# A nanobody against a polymerase nucleotidyl transferase domain

The target was a polymerase nucleotidyl transferase domain-containing protein from the TACK group, possibly represented here by a single domain.

Target sequence: MEDAEIIRRRLRAREEAIRRVRSFAESLRGRYAVVLVGSYARGDFNVWSDVDVVVVGDFAGNPLERLKGIDAPPGFEIIPLTPAELVERALKRDPLALEVLSTGVVVRDDFGLVERLKALGFRR

Starting nanobody (VHH): EVQLVESGGGLVQPGGSLRLSCAASGRTFGTNPVGWYRQAPGKGRELVAGINLIVGFTGYADSVKGRFTISRDNAKNTLYLQMNSLRPEDTAVYYCAFRASSYDNGIRYTYTYWGQGTLVTVSS

Backbone model:
């Protein structure tokens, strides 16, 4: 049955996305949390899907300034947040924060923040 | 300036084969997503096959699985679609598509480039 092979190919692609996000996360100098979100995290990606990555850090300034010095791999979409911004979004039940706390794949969390937010009941 | 030029279309009998080519100029495909779409008269444009080298994923529309094979030649900067066991339902204009991203001050810009298309007619 080709269904099993299709599933296997999709799992391999998702695993590769995770591997690339982990490699990217390891390259970041400083204190960060890094979470794969979006279609690769959910498993419903297609050939055109970006690798969506939330990067939580002690950033200063606007999103443009935050991305300065971050070398995003090809095909990545980086969403830079401060820890306070992630907490605020979780309190407001913002869809991005809910993804981080539900289907998100945490590859690095120097703050312990994602686990703390889950423990406080931000599971929706 | 990015340009995509499709070739290889034509009139073919049911059960026949054609090989489409898409030569790109102005920019290499690299690891960017590339693929083939088709549009039959009076219908919308549909994805036929695509390659995403970022995660090593190749996808096909259900209607063409087992009959069509997508491939690329990096040295020639060319995308191919081998179409076997052609059916009248495969009659359409086939378009090459190339999705590329660029970054400007941390803002990601994504563009999809389309070729002019090549007509495939499958008829007795």
């Amino acid at each position: 049955m080709e269904d099993a092979e299709i599933i296997r190919r999709r799992l391999r692609a998702r695993e590769e996305a995770i591997r690339r996000v982990r490699s990217f996360a390891e390259s970041l100098r400083g204190r960060y949390a890094v979470v794969l979100v979006g279609s690769y995290a959910r498993g419903d990606f297609n050939v055109w899907s970006d690798v969506d990555v939330v990067v939580v850090g002690d950033f200063a300034g606007n999103p443009l300034e935050r991305l300065k010095g971050i070398d995003a791999p090809p095909g990545f979409e980086i969403i830079p947040l401060t820890p306070a911004e992630l907490v605020e979004r979780a309190l407001k039940r913002d869809p991005l924060a809910l993804e981080v706390l539900s289907t998100g794949v945490v590859v690095r969390d120097d703050f312990g923040l994602v686990e703390r937010l889950k423990a406080l009941g931000f599971r929706r | 300036e990015v340009q995509l030029v499709e070739s290889g279309g034509g009139l073919v009998q049911p059960g026949g084969s054609l090989r489409l080519s898409c030569a790109a100029s102005g920019r290499t495909f690299g690891t960017n997503p590339v693929g083939w779409y088709r549009q039959a008269p009076g219908k919308g444009r549909e994805l036929v096959a695509g390659i995403n080298l970022i995660v090593g994923f190749t996808g096909y529309a259900d209607s063409v699985k087992g009959r069509f094979t997508i491939s690329r030649d990096n040295a020639k900067n060319t995308l191919y679609l081998q179409m076997n066991s052609l059916r009248p339902e495969d009659t359409a204009v086939y378009y090459c598509a190339f999705r590329a991203s660029s970054y400007d001050n941390g803002i990601r810009y994504t563009y999809t480039y389309w070729g002019q298309g090549t007509l495939v007619t499958v008829s007795s």

Numbering runs sequentially along each chain, without an antibody scheme. All structures and binding effects described here were computed, and none was measured.

The site comprised a target loop bearing Val47, Trp48 and Asp50, a helical surface around Ala13, Arg20 and Tyr40, and a stretch from Ala72 to Ile78. The starting nanobody's Pro33, Tyr37, Ala97 and Arg99 surrounded the target's Trp48. CDR2 lay against the helical surface, while CDR3 reached the target's Leu64, Phe76 and Glu77.

## 1. P33A and R108H

Combining P33A in CDR1 with R108H in CDR3 made predicted binding much stronger. Ala33 packed on the target's Trp48, as proline had. Arg108 had formed salt bridges with the target's Asp50 and Glu77, whereas histidine simply rested against Glu77. Meanwhile, the binder's Asn52 gained hydrogen bonds to the target's Tyr40 and Ser49 backbone. Better seating of CDR2 may have outweighed the lost charge pairs. Both mutations were carried forward.

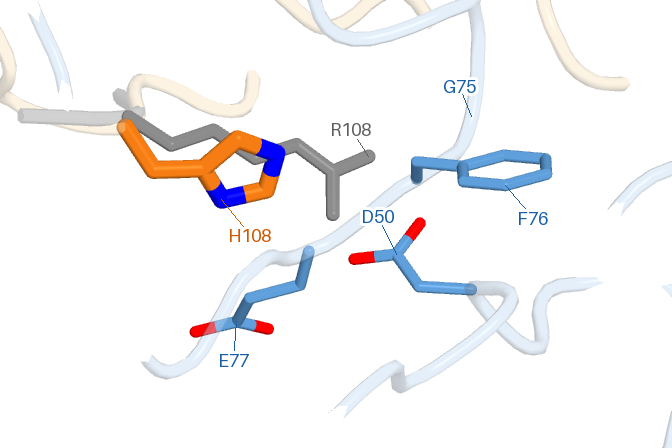
R108H near the target's Asp50 and Glu77, with the old side chain gray, the new one orange and target residues blue. These views use one predicted model apiece and draw its polar contacts as dashes; the text counts only contacts that most of the models share.

## 2. I54V, Y103S, N105F and T110E

With I54V in CDR2 and Y103S, N105F and T110E in CDR3, the mutant scored below the current lead. Tyr103 had packed on the target's Leu67, Ala72 and Glu77 and hydrogen-bonded to the Ile78 backbone; serine held none of these contacts. Val54 lost packing on the target's Pro74 and Gly75, and Glu110 brought a negative charge near its Asp50. Phe105 remained peripheral. Lost packing and repulsion could both have contributed.

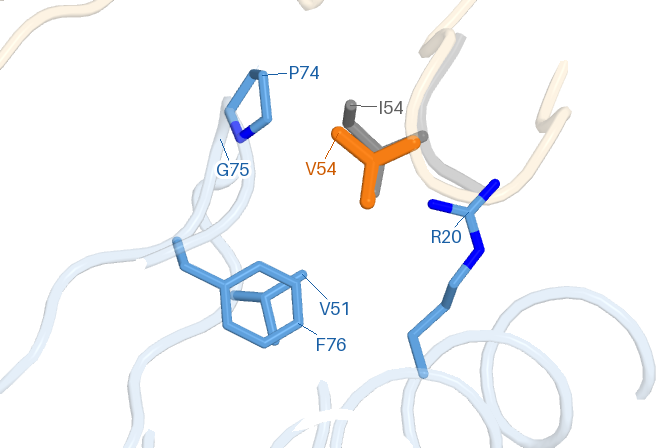
I54V beside the target's Arg20, Pro74 and Gly75.

## 3. V55T

The single CDR2 mutation V55T was predicted to boost binding. Valine had packed on the target's Ala13, Glu16, Ala17 and Tyr40. Threonine, similar in shape but carrying a hydroxyl, kept all except Glu16 and hydrogen-bonded to Tyr40, which probably explains the gain. The binder's Arg99 also gained a salt bridge to the target's Asp50, although Ile54 lost some packing. This mutant became the current lead.

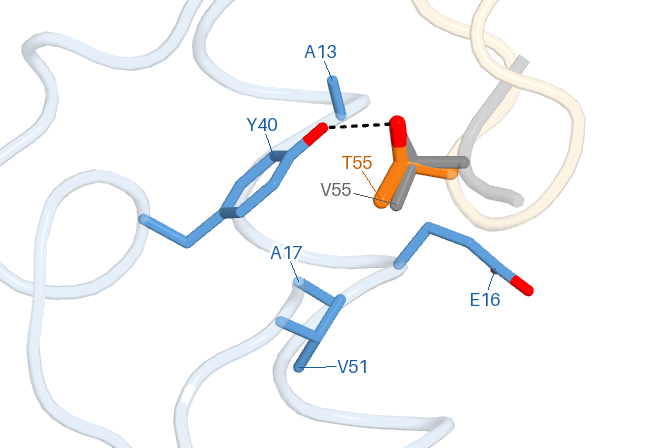
V55T among the target's Ala13, Glu16, Ala17 and Tyr40.

## 4. A33K, R99Y, S101Y and H108N

Computed binding went down sharply with A33K in CDR1 and R99Y, S101Y and H108N in CDR3. No binding arrangement could be modelled with confidence. Ala33 and Arg99 had both packed on the target's Trp48, and Arg99 had paired with its Asp50. Crowding the tryptophan and removing that positive charge are plausible causes, but neither was tested separately.

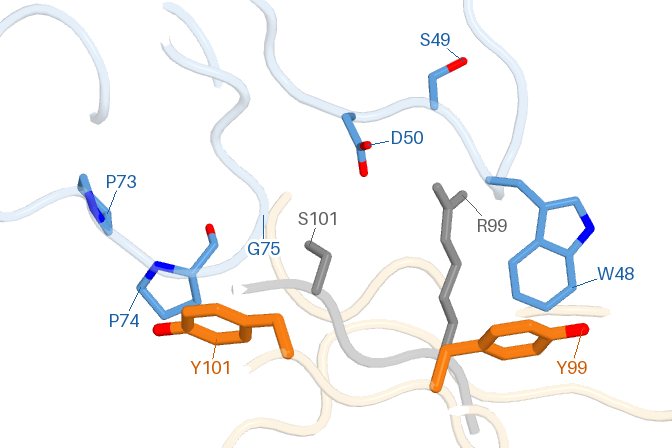
S101Y and R99Y near the target's Trp48, Asp50 and Gly75.

## 5. F29D, V34Q, L53T and N105G

The modelled interaction got stronger with F29D and V34Q in CDR1, L53T in CDR2 and N105G in CDR3. The new residues made only glancing contacts, and Gly105 gave up asparagine's packing on the target's Lys68. The binder's Ile54 did gain packing on the target's Arg20, but the contacts offered little further explanation. All four mutations entered the current lead.

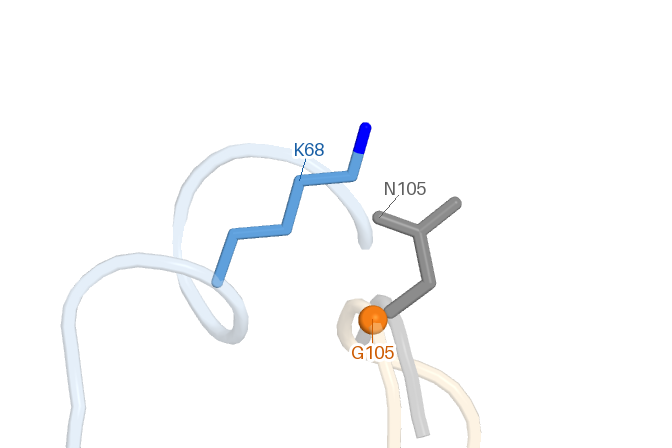
N105G beside the target's Lys68.

## 6. Q34V and I107L

Predicted binding was weaker after Q34V in CDR1 and I107L in CDR3. Position 34 stayed marginal to the interface. Leu107 packed on the target's Leu64, which isoleucine had only brushed, but the binder's Ser101 lost its hydrogen bond to the target's Asp50. The extra hydrophobic contact may have come at the cost of shifting CDR3.

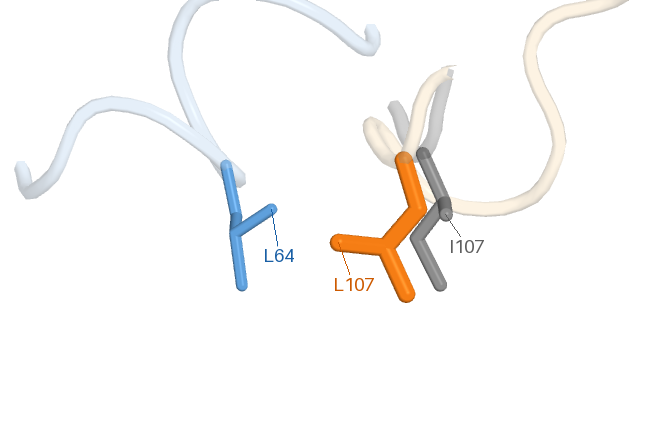
I107L next to the target's Leu64.

## 7. A33M, S101V, G105W and I107M

A mutant carrying A33M in CDR1 and S101V, G105W and I107M in CDR3 scored far below the current lead. Its placement on the target was uncertain. Ala33 had fitted against the target's Val47 and Trp48, where methionine may have been too large. Valine also lacked the hydroxyl with which Ser101 had bonded to the target's Asp50. Positions 105 and 107 had been peripheral, and no single cause could be assigned.

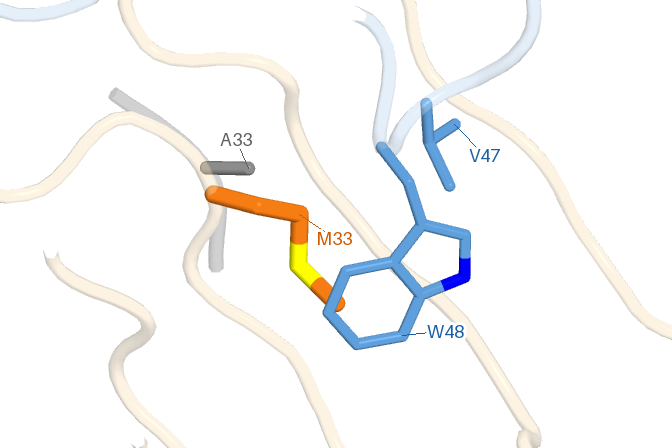
A33M against the target's Val47 and Trp48.

## 8. N32S, Q34V, T58I and I107R

N32S and Q34V in CDR1, T58I in CDR2 and I107R in CDR3 left computed binding essentially unchanged. The shorter Ser32 lost asparagine's hydrogen bond to the target's Asp50 and its packing on Gly75, while Arg107 packed on the target's Leu64. Val34 and Ile58 made little or no contact. Either the changes were minor or they cancelled, and the current lead was kept.

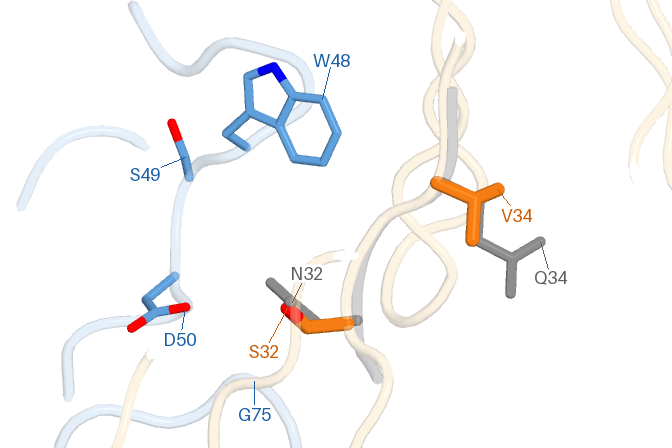
N32S and Q34V near the target's Trp48, Asp50 and Gly75.

## 9. N32S, G50Y, S101D and G105R

Together, N32S in CDR1, G50Y in CDR2, and S101D and G105R in CDR3 were predicted to diminish binding greatly. The nanobody adopted a different pose. Its Gly50 had lain by the target's Val47, but Tyr50 contacted Asp71 through Pro74 instead. Asp101 lost serine's bonds to the target's Asp50 and Gly75, and Ser32 and Arg105 had no stable partners. Bulk at position 50 or repulsion at 101 may have disfavored the original pose.

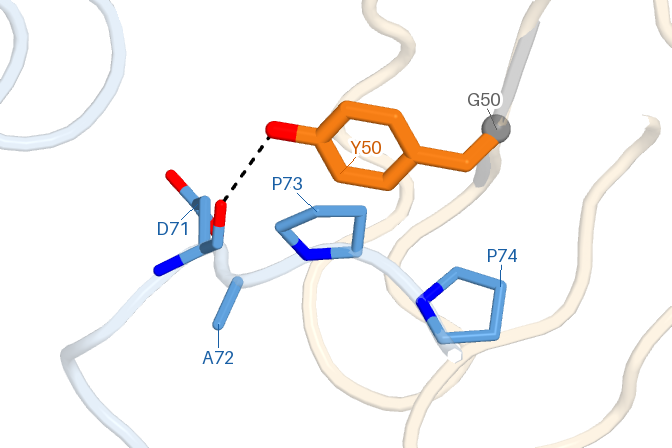
G50Y with the target's Asp71 through Pro74, the two binders superimposed.

## 10. A33P

Restoring the starting CDR1 residue through A33P made predicted binding much weaker. Alanine had packed on the target's Val47 and Trp48; with proline, no reliable complex emerged. Proline restricts the backbone and lacks an amide hydrogen, so it may have distorted the fit around the tryptophan. This isolated reversal suggested that P33A had contributed to the first mutant's gain.

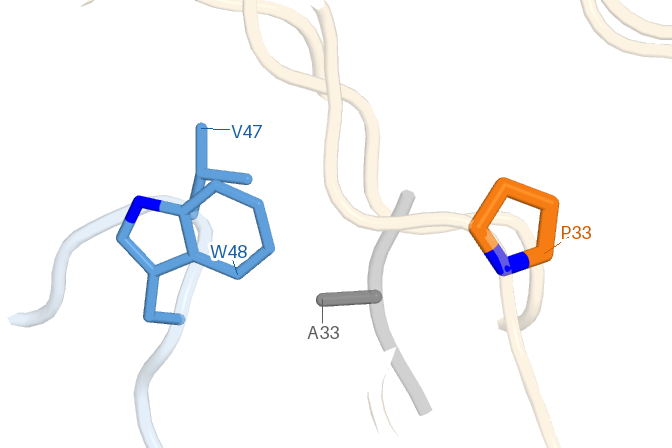
A33P beside the target's Val47 and Trp48, overlaid on the earlier pose.

## 11. G106E

G106E, alone in CDR3, sent computed binding far down. Glycine had only grazed the target's Leu64, Leu67 and Lys68, and glutamate found no lasting contact. Elsewhere, the binder's Tyr37 lost its hydrogen bond to the target's Trp48 and Arg99 its salt bridge to Asp50, though His108 gained a bond to that aspartate. Such distant effects suggest that glycine permitted a loop shape on which other contacts depended.

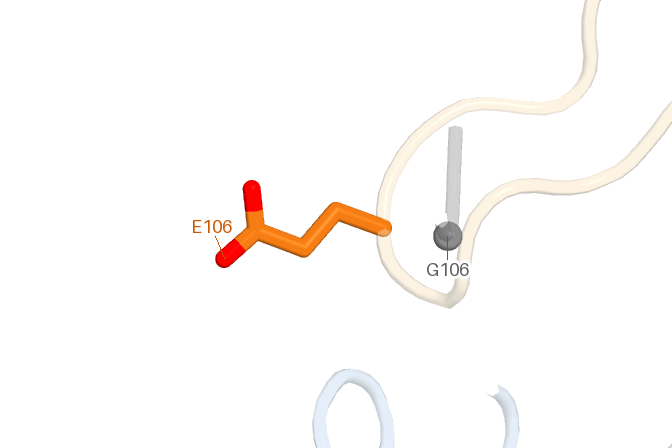
Close-up of G106E, with the two binders superimposed.

## 12. T110V

The CDR3 mutant T110V scored about level with the current lead and was not adopted. Threonine had only skimmed the target's Asp50, and valine made no consistent contact. The hydroxyl appeared dispensable here, unlike the one at position 55, which had a hydrogen-bonding partner.

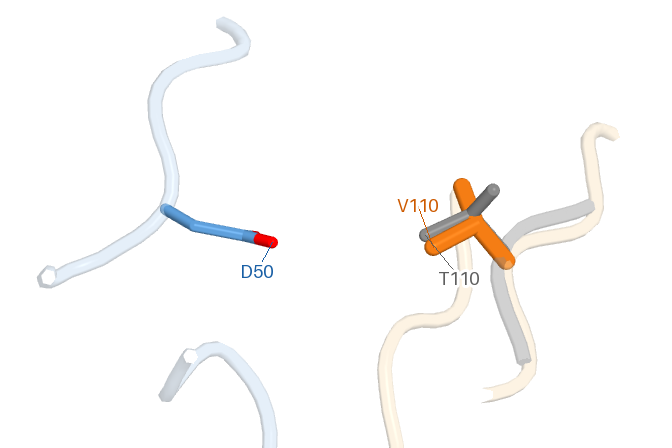
T110V near the target's Asp50.

## 13. Q34V and I54V

The modelled interaction held steady with Q34V in CDR1 and I54V in CDR2, and the current lead stayed. Val34 remained marginal. Val54 lost isoleucine's packing on the target's Arg20 and Pro74 but kept the backbone hydrogen bond to Arg20. That packing seemed expendable, pointing to the other mutations as likelier causes of the second mutant's decline.

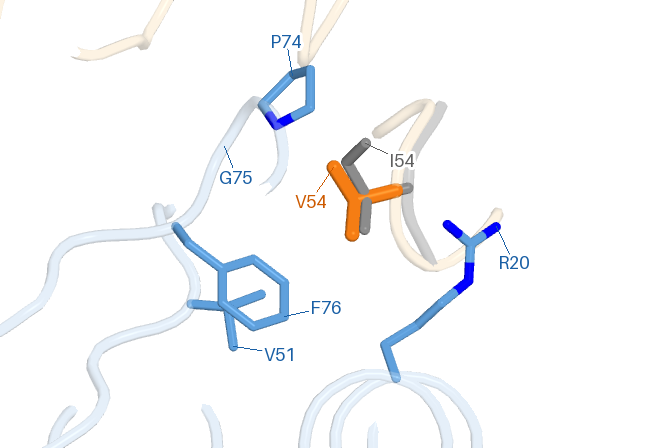
I54V between the target's Arg20 and Pro74.

## 14. S102V

Predicted binding was much the same after S102V in CDR3, so serine was retained. Neither residue engaged the target steadily. Although both neighbors in the loop made contacts, a more hydrophobic side chain here apparently had nothing to pack against.

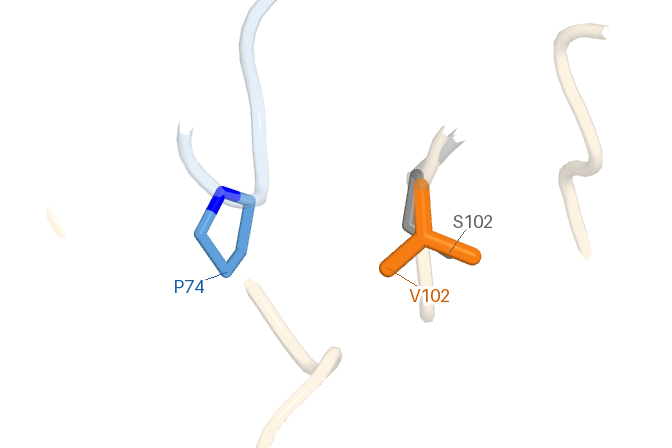
S102V and the target's Pro74.

## 15. D29E, I51L, F57Y and S101A

D29E in CDR1, I51L and F57Y in CDR2, and S101A in CDR3 produced no clear change in computed binding. Tyr57 preserved phenylalanine's packing and added a hydrogen bond to the target's Arg10. Ala101 lost the bond to the target's Asp50 but kept its backbone bond to Gly75, while Glu29 and Leu51 stayed peripheral. Gain and loss may have balanced, and none of the mutations was kept.

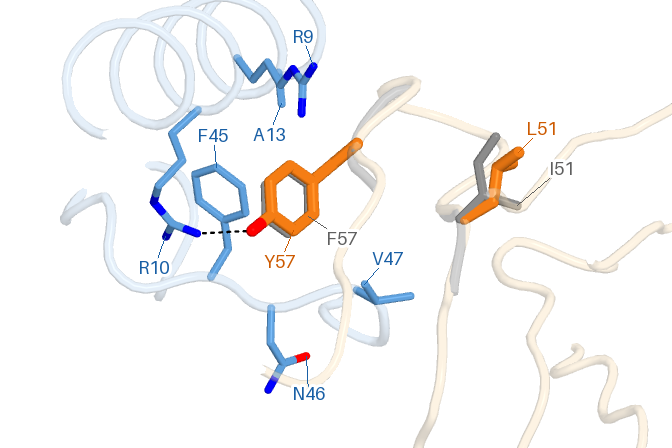
F57Y and I51L near the target's Arg10, Ala13, Phe45 and Val47.

## 16. G30S, G50A, N52M and G59Q

With G30S in CDR1 and G50A, N52M and G59Q in CDR2, the modelled interaction got far weaker. Methionine could not reproduce Asn52's hydrogen bonds to the target's Tyr40 and the Val47 and Ser49 backbone. Ser30 stayed marginal, while Ala50 and Gln59 gained contacts with the target's Val47. The binder's Tyr37 and Ser101 also lost their hydrogen bonds. The new packing was probably poor compensation for this polar network.

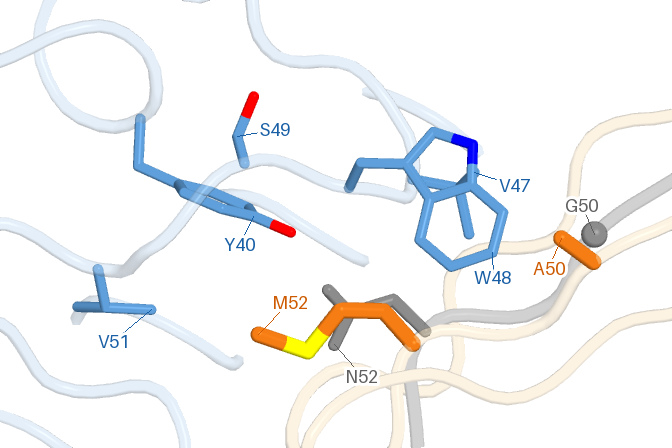
N52M and G50A beside the target's Tyr40, Val47, Trp48 and Ser49.

## 17. T55V, I107R, H108R and T110V

The mutant with T55V in CDR2 and I107R, H108R and T110V in CDR3 scored below the current lead. Val55 forfeited the hydrogen bond to the target's Tyr40, consistent with threonine's earlier advantage. Arg108 restored salt bridges to the target's Asp50 and Glu77, but the binder's Asn32 and Ser101 lost their bonds to Asp50, perhaps through competition. Arg107 and Val110 made little or no contact.

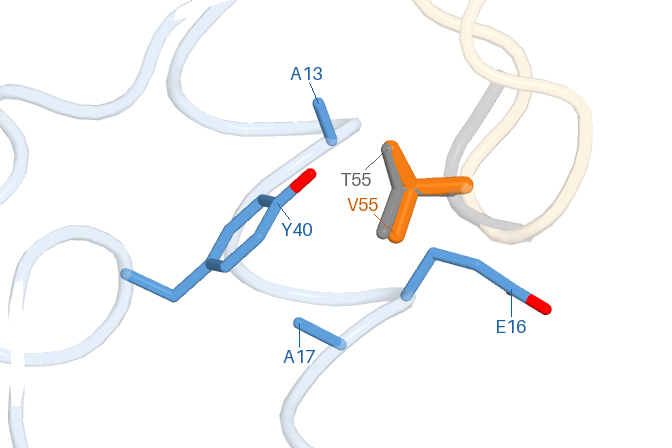
T55V among the target's Ala13, Glu16, Ala17 and Tyr40.

## 18. G50N and I107T

G50N in CDR2 and I107T in CDR3 were predicted to diminish binding severely. The complex could not be placed with confidence. The binder's Gly50 and Ile107 had only lightly contacted the target's Val47 and Leu64, respectively. Since position 107 had accepted arginine in the eighth mutant, crowding at position 50 was the likelier cause.

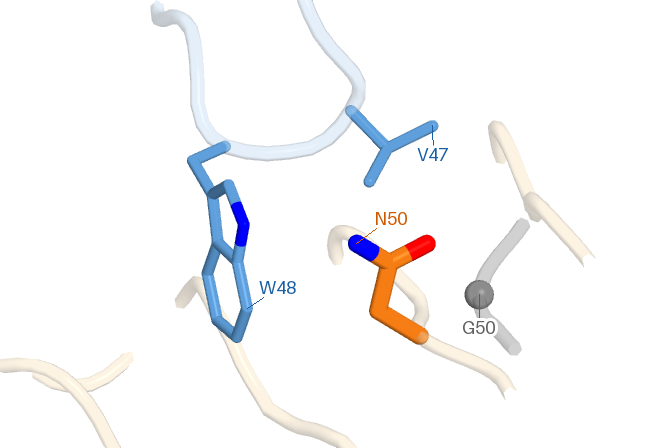
G50N beside the target's Val47 and Trp48.

## What the target wants from a binder

The best design was the fifth mutant, carrying F29D, P33A, V34Q, L53T, V55T, N105G and R108H. Its predicted binding was far stronger than the starting nanobody's, and its interface was modelled with confidence.

Final sequence: EVQLVESGGGLVQPGGSLRLSCAASGRTDGTNAQGWYRQAPGKGRELVAGINTITGFTGYADSVKGRFTISRDNAKNTLYLQMNSLRPEDTAVYYCAFRASSYDGGIHYTYTYWGQGTLVTVSS

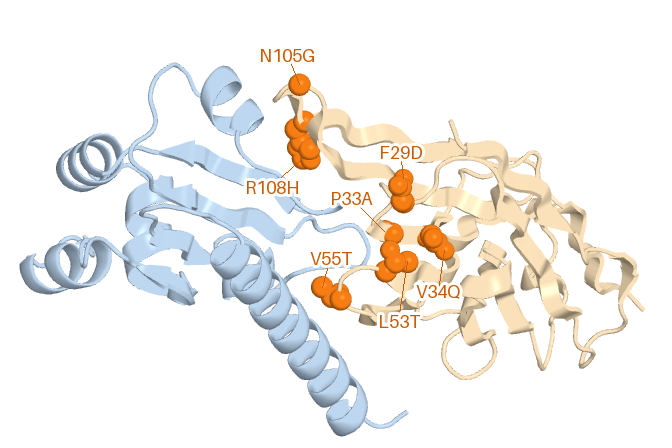
The final complex, with the target pale blue, the binder pale orange and side chains differing from the start as orange spheres.

The predictions favored a close fit around the target's Val47 and Trp48: a small alanine at binder position 33, flanked by Tyr37, Leu47 and Arg99, the last also pairing with the target's Asp50. The target's Tyr40 was best served by compact hydrogen-bonding side chains, the binder's Asn52 and Thr55. Aromatic rings at binder positions 57 and 103 covered the surfaces around the target's Ala13 and Leu67, respectively. Ile54 and Ser101 supplied backbone hydrogen bonds that survived smaller side chains, and the best design had histidine at 108 against the target's Glu77.

The predictions argued against proline at binder position 33 and glutamate in place of Gly106. With less certainty, since these mutations came in groups, they also disfavored long side chains at 33, any side chain at 50, loss of Asn52 or Tyr103, and negative charge near the target's Asp50.